The target was the DUF2795 domain-containing protein from Phytoactinopolyspora, possibly a single domain of it: MNVARSHIAAAVQEAFHARSVGKADLLAWATANRAPVDVLQSLNALPDITYRTIGDLWPHLPDLPDESA

The starting antibody Fv, numbered sequentially along each chain, was: VH: QVQLVQSGAEVKKPGASVKVSCKASGYTFTNDDVSWVRQAPGQGLEWMGVIVPDDTTDYAQKLQGRVTMTTDTSTSTAYMELRSLRSDDTAVYYCARHGEDERDVWGQGTTVTVSS VL: DIQMTQSPSSLSASVGDRVTITCRASEDIYSLLSWYQQKPGKAPKLLIYAADKLQTGVPSRFSGSGSGTDFTLTISSLQPEDFATYYCQQDYDGYTFGQGTKLEIK

In silico complex, binder last:
């Protein structure tokens, strides 16, 4: 599938409701939400740093459209 | 029980700086982000910025270059410094904790008055 | 910066009324929106997080709905202690607030 920002958000937005999170937390949330393999692969390519809000992900995922066609 | 206790009211002249402290009581800054929010008299809430446990900061664009947020984990205290004060910086300044337990914790507010 | 626009800016209502306040984001923020209540001289109080999740200790007459750009806070039967100013806040990119909605007694 073509991974879009909406697919990432569906997988991980719950992680951001209270605090900043790391890559491991994002993968755990996406796995719990049964995200598709392509979404997990995109998240796994992220640098292992702290993300304050979901908007902090996008510079590290520059080719993702807002929605899949 | 977690409380955030802020430093006392301040009166400043234009061009000065102010540094407001926010001390955690009953809790240590371990995994929580700290936001700073201000409210001018009769106005709405304005988010100023956030500092996360690794001391990374994100400031509101309007305040870039004038604000610095820091923490001292040894005293469980967060600080917000606003420089080059103007009269429209007169406000109540709040610190607030963003924690994984989803609980909402705010300081009592610090009134900063900037007048000539 | 993401702009948050609340509607209405103020309203008058009676105890027992159903009250609806809306918030519109300048771009898609998914469900990353919170609602706060503030009374004069006090710090804000979180009511709703993640668009529709009720904060612990908040009465069930408060509810939230929406996703994307359009969000609603509803008070199903207004109580005397609910007269306050209400703010939405996005937590998608930064933490900007709406301008507030003042709810006054009629």
């Amino acid at each position: 599938m073509n991974v879009a920002r909406s697919h990432i958000a569906a997988a991980v937005q719950e992680a951001f409701h209270a605090r900043s999170v790391g890559k491991a937390d994002l993968l755990a949330w996406a796995t719990a939400n049964r995200a598709p393999v392509d979404v997990l692969q995109s998240l796994n390519a992220l640098p292992d740093i702290t993300y304050r809000t979901i908007g902090d992900l996008w510079p590290h995922l520059p080719d993702l459209p807002d929605e899949s066609a | 029980q977690v409380q955030l206790v802020q430093s006392g009211a301040e009166v400043k002249k234009p061009g000065a700086s102010v540094k407001v402290s926010c001390k955690a009581s009953g809790y240590t800054f371990t995994n929580d982000d700290v936001s700073w929010v201000r409210q001018a008299p009769g106005q709405g809430l304005e988010w100023m910025g956030v500092i996360v446990p690794d001391d990374t900061t994100d400031y509101a664009q309007k305040l870039q270059g004038r604000v610095t947020m820091t923490t001292d984990t040894s005293t469980s205290t967060a600080y917000m410094e606003l420089r080059s004060l103007r009269s429209d910086d007169t406000a109540v300044y709040y610190c607030a904790r963003h924690g994984e337990d989803e609980r909402d914790v705010w300081g009592q507010g610090t009134t900063v008055t900037v007048s000539s | 910066d993401i702009q948050m626009t609340q509607s209405p800016s103020s309203l008058s209502a009676s105890v027992g009324d159903r009250v609806t306040i809306t918030c519109r984001a300048s771009e898609d923020i998914y469900s990353l929106l919170s609602w706060y209540q503030q009374k004069p001289g006090k710090a804000p109080k979180l009511l709703i997080y993640a668009a529709d999740k009720l904060q612990t200790g908040v009465p069930s007459r408060f509810s939230g709905s929406g996703s994307g750009t359009d969000f609603t806070l509803t008070i199903s039967s207004l109580q005397p202690e609910d007269f306050a100013t209400y703010y939405c806040q996005q937590d998608y990119d930064g933490y900007t607030f709406g301008q507030g909605t003042k709810l006054e007694i009629k």

All structures and outcomes here were computed rather than measured, so real binding may differ.

The first step combined heavy Val52→Ser with light Ser31→Pro and Tyr95→Asp, and predicted affinity fell sharply. Heavy Val52 had rested against target Ser20 and Arg52, light Tyr95 against target Thr53, and the light Ser31 backbone had hydrogen-bonded to target Gln13. The variant had no reliable pose, perhaps because packing surface was lost and proline lacks a backbone NH. The starting design remained the template for further changes.

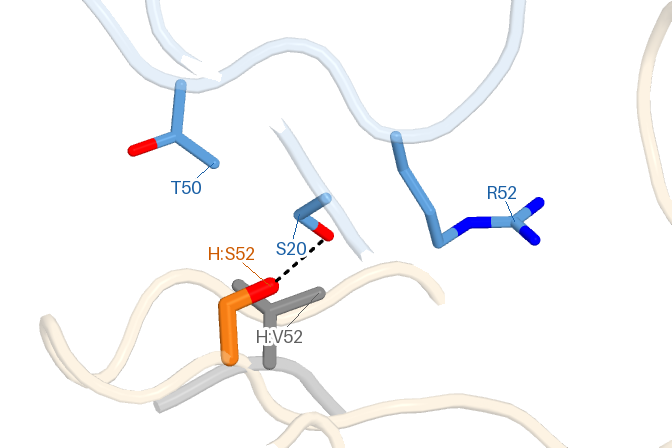
Heavy Val52→Ser beside target Ser20, Thr50 and Arg52, with the old side chain gray, the new one orange and target residues blue. Throughout, dashed lines are the polar contacts of just the one model drawn; only those that persist from model to model count as bonds in the text.

Next came heavy Asp58→Asn with light Tyr30→Glu, Leu32→Tyr and Asp93→Ser, a set the calculation strongly disfavored. Heavy Asp58 had touched target Arg52, light Tyr30 target Ser6 and Ala9, and light Leu32 target Gln13 and Ile54. Removing light Asp93 might have eased repulsion from target Asp56, but any benefit was outweighed, and no dependable complex emerged.

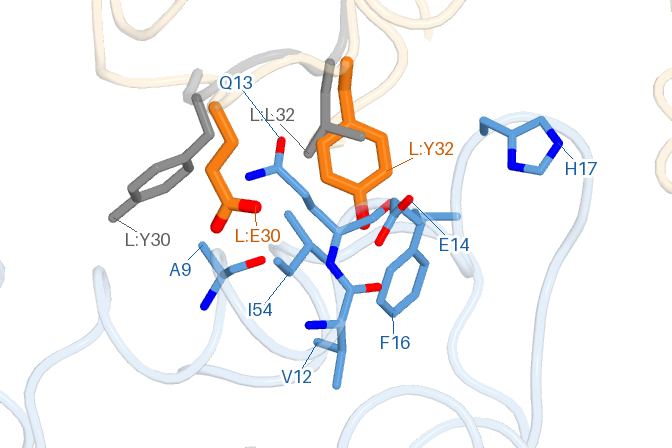
Light Tyr30→Glu and Leu32→Tyr, overlaid on the earlier pose near target Ala9, Gln13 and Ile54.

With heavy Asn31→Ala and light Ser31→Asn, Leu32→Asn and Asp91→Glu, the design underperformed in silico. It adopted a different pose, in which light Glu91 formed a salt bridge to target Arg52 and both new asparagines hydrogen-bonded to target Gln13. Those gains may not have repaid the loss of the heavy Asn31 backbone bond to target Arg19 and of light Leu32's nonpolar contact with target Ile54.

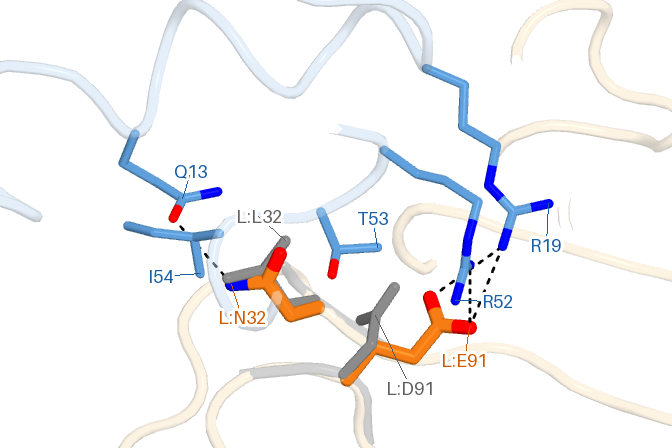
Light Asp91→Glu and Leu32→Asn near target Gln13, Arg52 and Thr53, with the old binder overlaid on the new pose.

The fourth step introduced heavy Asn31→Asp and His98→Val with light Asp91→His and Tyr92→Thr. Predicted affinity rose, and this became the template. Light Thr92 gave up tyrosine's contacts with target Trp58 but still touched target Ile54 and kept its backbone bonds to target Thr53 and Gly55. Heavy Asp31 preserved the backbone bond to target Arg19, while heavy 98 and light 91 stayed marginal.

Elsewhere, heavy Asp55 and Thr56 gained hydrogen bonds to target Thr50 and Arg52, respectively, and light Asp93 no longer sat close to the like-charged target Asp56. The gain may have come from this wider settling, though no single change could be credited.

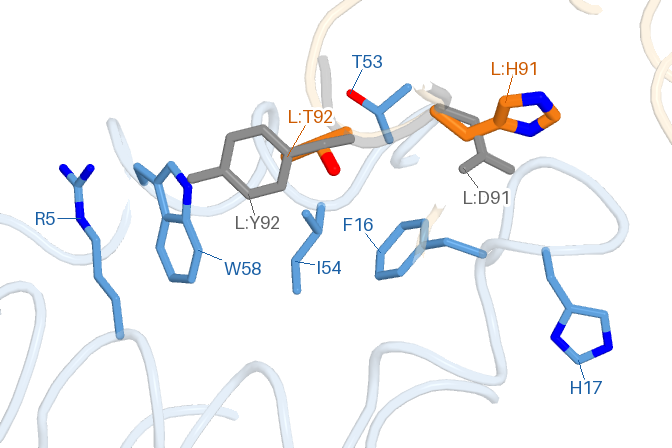
Light Tyr92→Thr and Asp91→His among target Phe16, Thr53, Ile54 and Trp58.

Heavy Asp31→Tyr and Asp58→Trp, together with light Tyr95→Glu, outperformed that template in silico, and all three were carried forward. Where heavy Asp58 in CDR-H2 had met only target Arg52, tryptophan spread across target Thr50, Tyr51, Arg52 and Asp56, hydrogen-bonding to the last. Light Glu95 stayed against target Thr53 and exchanged a bond to the target Arg52 backbone for a salt bridge. Heavy Asp33 also paired with that arginine, and heavy Val50 settled against it.

A broad ring and two carboxylates plausibly suited arginine's long stem and positive tip. That may have outweighed the losses, which included the hydrogen bonds from heavy 31, 55 and 56.

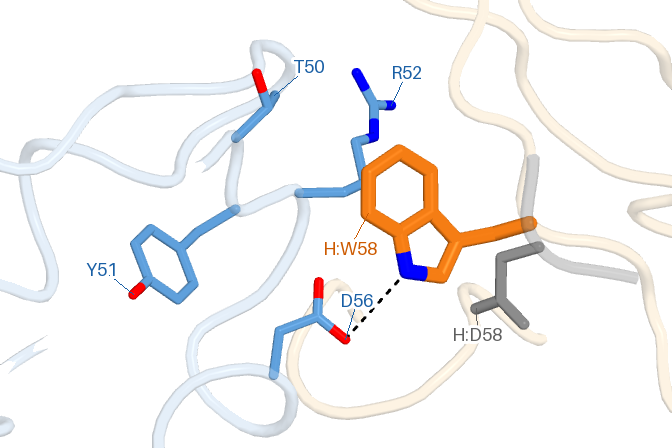
Heavy Asp58→Trp with target Thr50, Tyr51, Arg52 and Asp56.

On this new template, heavy Val50→Tyr with light Tyr30→Leu and His91→Val lowered predicted affinity. Heavy Tyr50 added hydrogen bonds to target Thr53 and Asp56, but heavy Asp33 and Val52 each lost a contact with target Ser20. Light Tyr30 had covered target Ala9, Ile54 and Trp58, whereas leucine reached only Ala9 and Gln13. Light 91 remained peripheral. The new bonds apparently did not compensate for these losses.

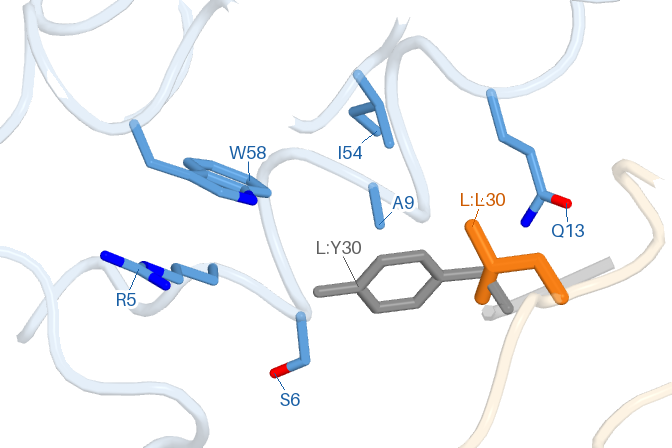
Light Tyr30→Leu near target Ala9, Gln13, Ile54 and Trp58.

Heavy Asp54→Leu was then tried with light Tyr30→Glu, Ser31→Tyr and Asp93→Tyr, and predicted affinity dropped steeply. The variant could not be placed with confidence. Leucine could not supply heavy Asp54's side-chain hydrogen bond to target Thr50, and a charge at light 30 probably suited its nonpolar patch poorly. The tyrosines added bulk where the old residues had lain near target Gln13 and Thr53.

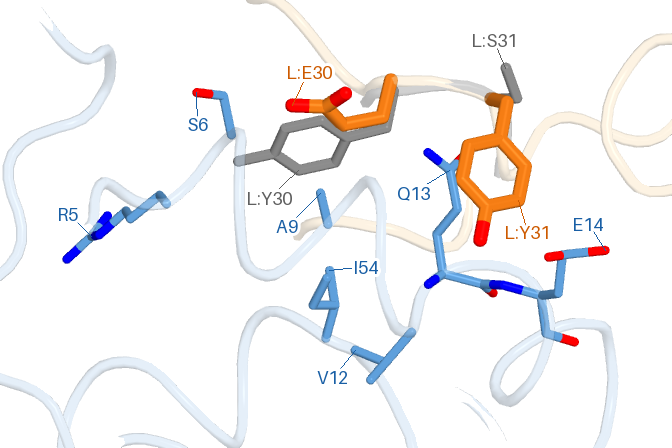
Light Tyr30→Glu and Ser31→Tyr, superimposed on the earlier pose beside target Ala9, Gln13 and Ile54.

Heavy Trp58→Gly with light Tyr30→Glu, Gly94→Trp and Glu95→Trp underperformed by a wide margin in silico. This set removed two aromatic contact surfaces and the light chain's salt bridge to target Arg52, while putting a large ring where glycine had grazed target Thr53. Any of these could have mattered, and there was no trustworthy pose to inspect.

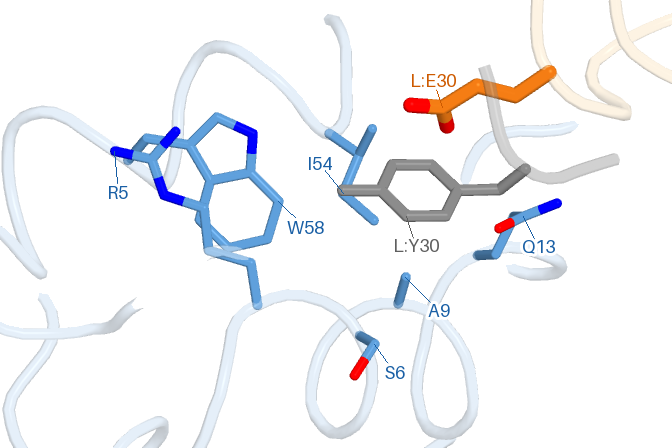
Light Tyr30→Glu with target Ala9, Ile54 and Trp58.

The ninth step, heavy Ser35→Thr with light Tyr30→Ser, Thr92→Leu and Asp93→Arg, was heavily disfavored by the calculation. Its position on the target was unresolved. Heavy Ser35 and light Asp93 had made only glancing contacts, so the likelier causes were the missing light Tyr30 ring or a disturbance of light 92, whose backbone had bonded to target Thr53 and Gly55.

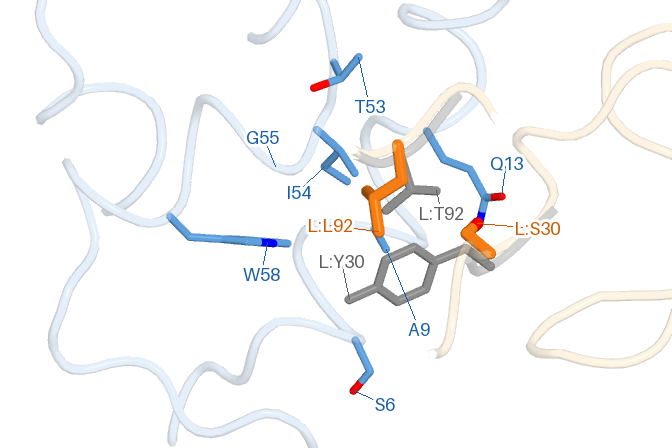
Light Tyr30→Ser and Thr92→Leu, set on the earlier pose near target Ala9, Thr53, Ile54 and Gly55.

After heavy Asp54→Ser and light Tyr30→Gly, Thr92→Lys and Asp93→Asn, predicted affinity was far below the template's. No convincing pose was found. Light Tyr30 and Thr92 had both leaned on target Ile54, and a glycine and a charged lysine were probably poor partners for it. The shorter heavy Ser54 may also have fallen short of target Thr50.

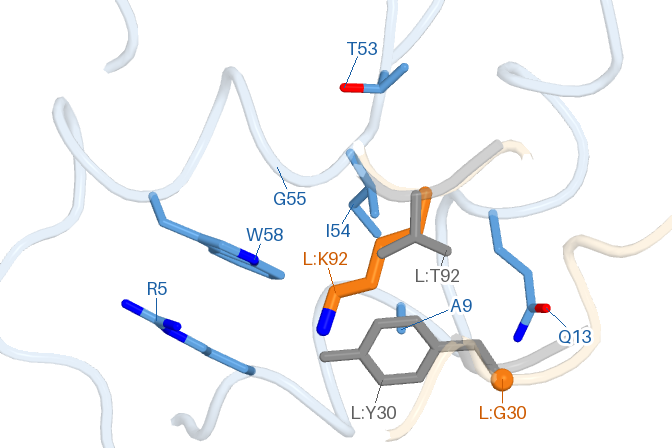
Light Thr92→Lys and Tyr30→Gly, overlaid on the earlier pose around target Ala9, Ile54 and Trp58.

Heavy Ser35→Asn and Val52→Ile came with light Leu32→Val and Thr92→Val, and the calculation strongly disfavored them. Heavy Asn35 gained a hydrogen bond to target Arg52, and the light chain picked up contacts with target Glu14 and His17. However, heavy Ile52 lost target Ser20, light Val32 lost target Ile54, and light Val92 lost the backbone bond to target Gly55. Heavy Trp58 also left target Thr50 and Tyr51, suggesting that modest changes in shape had together unsettled both chains.

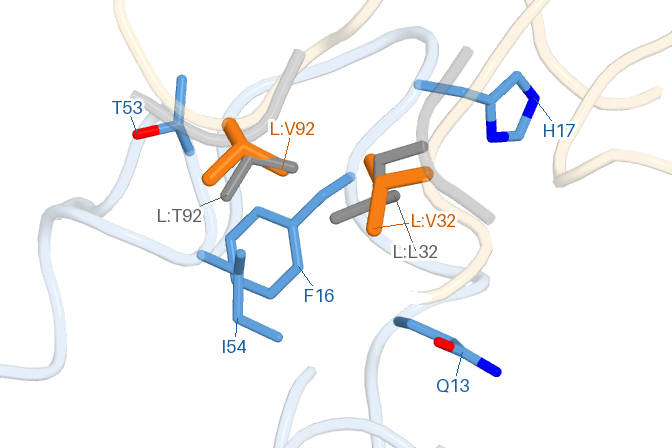
Light Leu32→Val and Thr92→Val beside target Gln13, Phe16, Thr53 and Ile54.

Combining heavy Pro53→Ile with light Tyr30→Met, Tyr49→Leu and Asp93→Ser brought a large fall in predicted affinity. Light Leu49 still met target His17, and heavy 53 and light 93 stayed at the fringe. Light Met30 touched only target Gln13, leaving tyrosine's patch behind. Heavy Trp58 lost its hydrogen bond to target Asp56, possibly because removing proline altered the CDR-H2 loop.

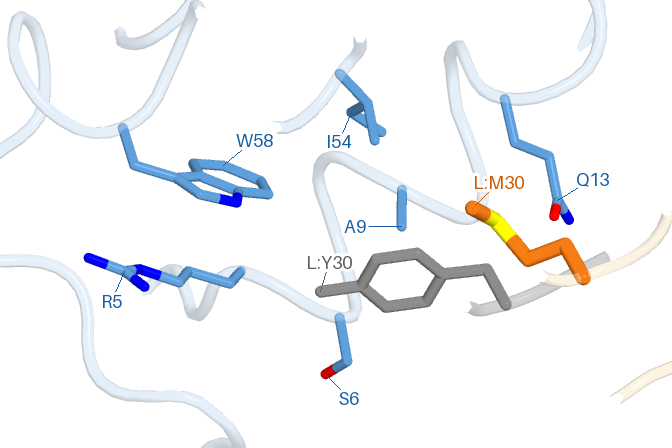
Light Tyr30→Met near target Ala9, Gln13, Ile54 and Trp58.

The design carrying heavy Val50→Glu and Asp54→Glu with light Tyr30→Gln and His91→Arg greatly underperformed in silico. The pose shifted: heavy Glu54 had no stable partner, and light Gln30 reached only target Gln13. Light Arg91 bonded to the target Ala18 backbone but brought positive charge near target Arg52. Although heavy Glu50 still touched that target arginine, heavy Asp33 lost its salt bridge to it, so disrupted charge pairing probably contributed.

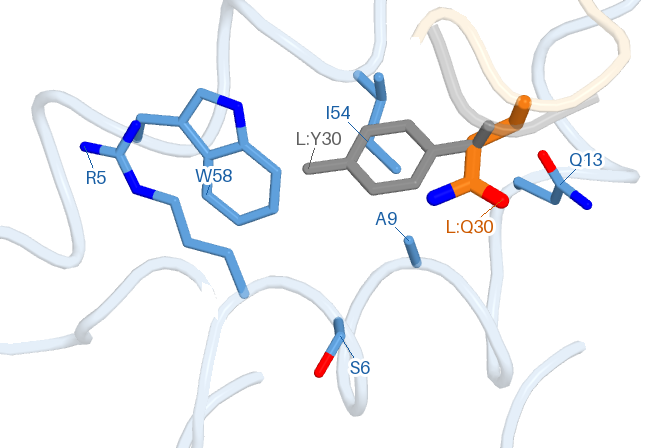
Light Tyr30→Gln alongside target Ala9, Gln13, Ile54 and Trp58.

Heavy Val52→Asn with light Tyr30→Gln and Asp93→Asn was disfavored by the calculation. Heavy Asn52 traded packing against target Ser20 and Thr50 for a hydrogen bond to Ser20, and light Asn93 came against target Gly55. Light Gln30 touched target Ala9 and Gln13 but missed Ile54 and Trp58. The polar replacements seemed to offer less than the nonpolar surfaces they displaced.

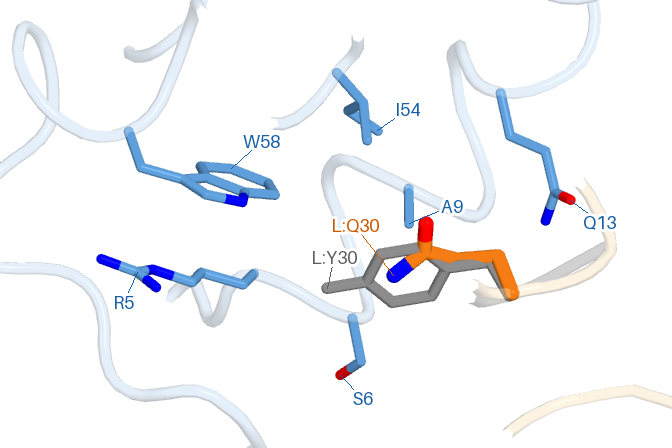
Light Tyr30→Gln with target Ser6, Ala9, Gln13 and Ile54.

Under heavy Asp33→Glu and light Tyr30→Ser and Leu32→Trp, predicted affinity plunged. No reliable complex was modelled. Heavy Asp33 had hydrogen-bonded to both the backbone and side chain of target Ser20 while pairing with target Arg52, a geometry that one extra carbon might spoil. Tryptophan may also have crowded light Leu32's place among target Gln13, Phe16 and Ile54.

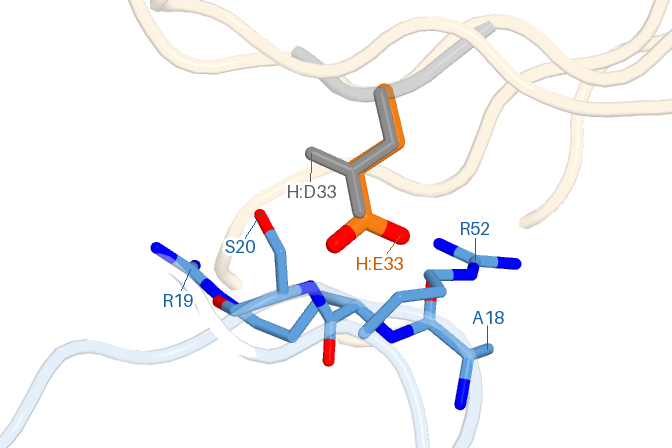
Heavy Asp33→Glu, superimposed on the earlier pose beside target Arg19, Ser20 and Arg52.

Light Tyr30→Phe, Ser31→Gly and Leu32→Trp, all in CDR-L1, underperformed severely in silico. The pose was again uncertain. Phenylalanine preserved the ring at light 30, so suspicion fell more on tryptophan's bulk, or on glycine loosening the backbone that had bonded to target Gln13. A role for the missing tyrosine hydroxyl could not be excluded.

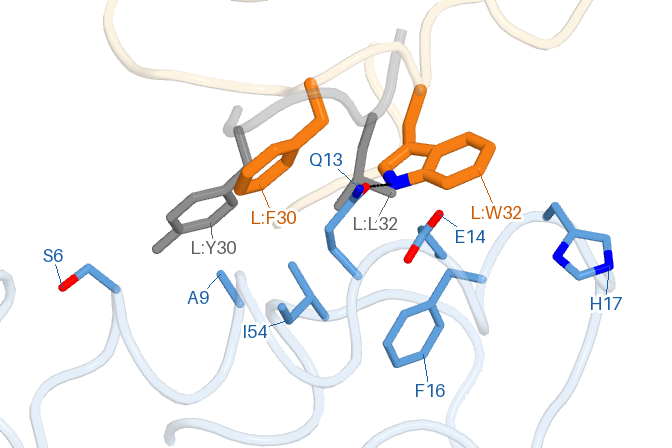
Light Leu32→Trp and Tyr30→Phe near target Ala9, Gln13, Phe16 and Ile54.

Heavy Asp33→Thr and Thr56→Val were joined by two reversions, light His91→Asp and Thr92→Tyr, and predicted affinity fell a long way. In a shifted pose, light Tyr92 lay against target Ala9, Ile54 and Trp58, light Asp91 took over the backbone bond to target Gly55, and heavy Val56 found target Pro59. Heavy Thr33 touched target Arg52 and Asp56 but lacked aspartate's salt bridge and its bonds to target Ser20, a plausible part of the cost.

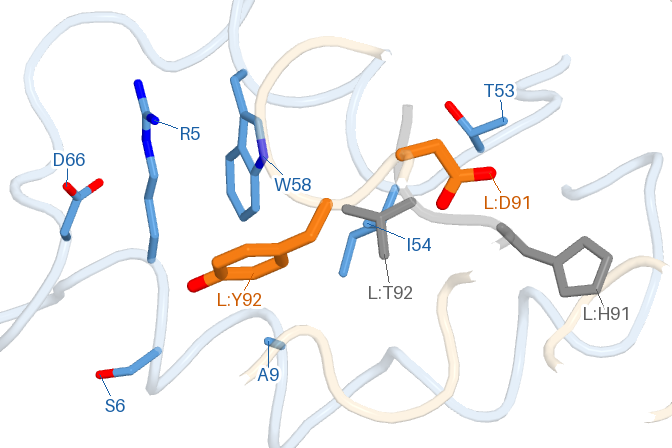
Light Thr92→Tyr and His91→Asp among target Ala9, Thr53, Ile54 and Trp58.

Heavy Asp33→Gln, Ser35→Tyr and Val52→Ser were strongly disfavored by the calculation. Heavy Gln33 retained only the contact with target Arg19, heavy Tyr35 found no lasting partner, and heavy Ser52 merely brushed target Ser20. Heavy Trp58 also lost target Tyr51 and Asp56, suggesting that its fit depended on its neighbors.

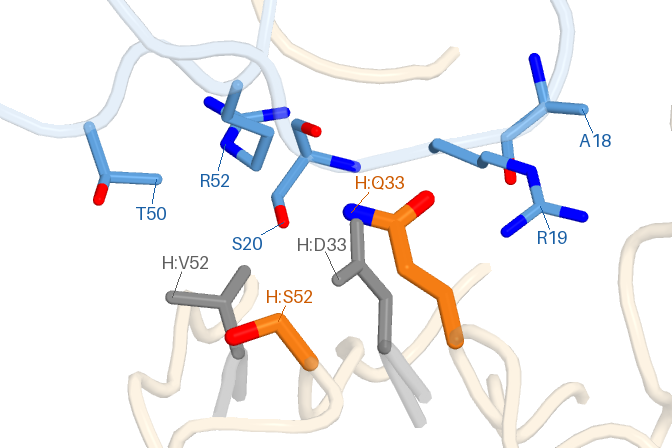
Heavy Asp33→Gln and Val52→Ser beside target Arg19, Ser20, Thr50 and Arg52.

The best design overall was the template from the fifth step: VH: QVQLVQSGAEVKKPGASVKVSCKASGYTFTYDDVSWVRQAPGQGLEWMGVIVPDDTTWYAQKLQGRVTMTTDTSTSTAYMELRSLRSDDTAVYYCARVGEDERDVWGQGTTVTVSS VL: DIQMTQSPSSLSASVGDRVTITCRASEDIYSLLSWYQQKPGKAPKLLIYAADKLQTGVPSRFSGSGSGTDFTLTISSLQPEDFATYYCQQHTDGETFGQGTKLEIK

It carried heavy Asn31→Tyr, Asp58→Trp and His98→Val with light Asp91→His, Tyr92→Thr and Tyr95→Glu. It far outperformed the starting design in silico, and its interface was modelled with confidence.

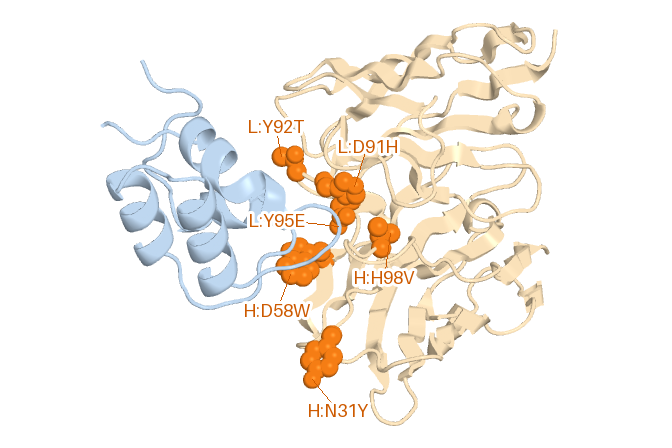
The whole final complex, with the target pale blue, the binder pale orange and side chains that differ from the start as orange spheres.

The predictions favored a binder that surrounded target Arg52, with acidic side chains at heavy 33 and light 95, a compact valine at heavy 50 and a broad tryptophan at heavy 58. Beside these, heavy Asp33, Val52 and Asp54 held target Ser20 and Thr50 between them, and heavy Val98 met target Ala18. Around target Ile54, the favored arrangement was tyrosine at light 30, a medium-sized leucine at light 32 and threonine at light 92, its backbone bonded to target Thr53 and Gly55. Light Ser31 and Tyr49 added contacts with target Gln13 and His17.

The calculation disfavored every set that replaced light Tyr30, light Leu32, heavy Asp33, heavy Val52 or heavy Asp54, although none of these changes was tested alone. It also argued against adding positive charge beside target Arg52, and against gaining new hydrogen bonds at the expense of established packing.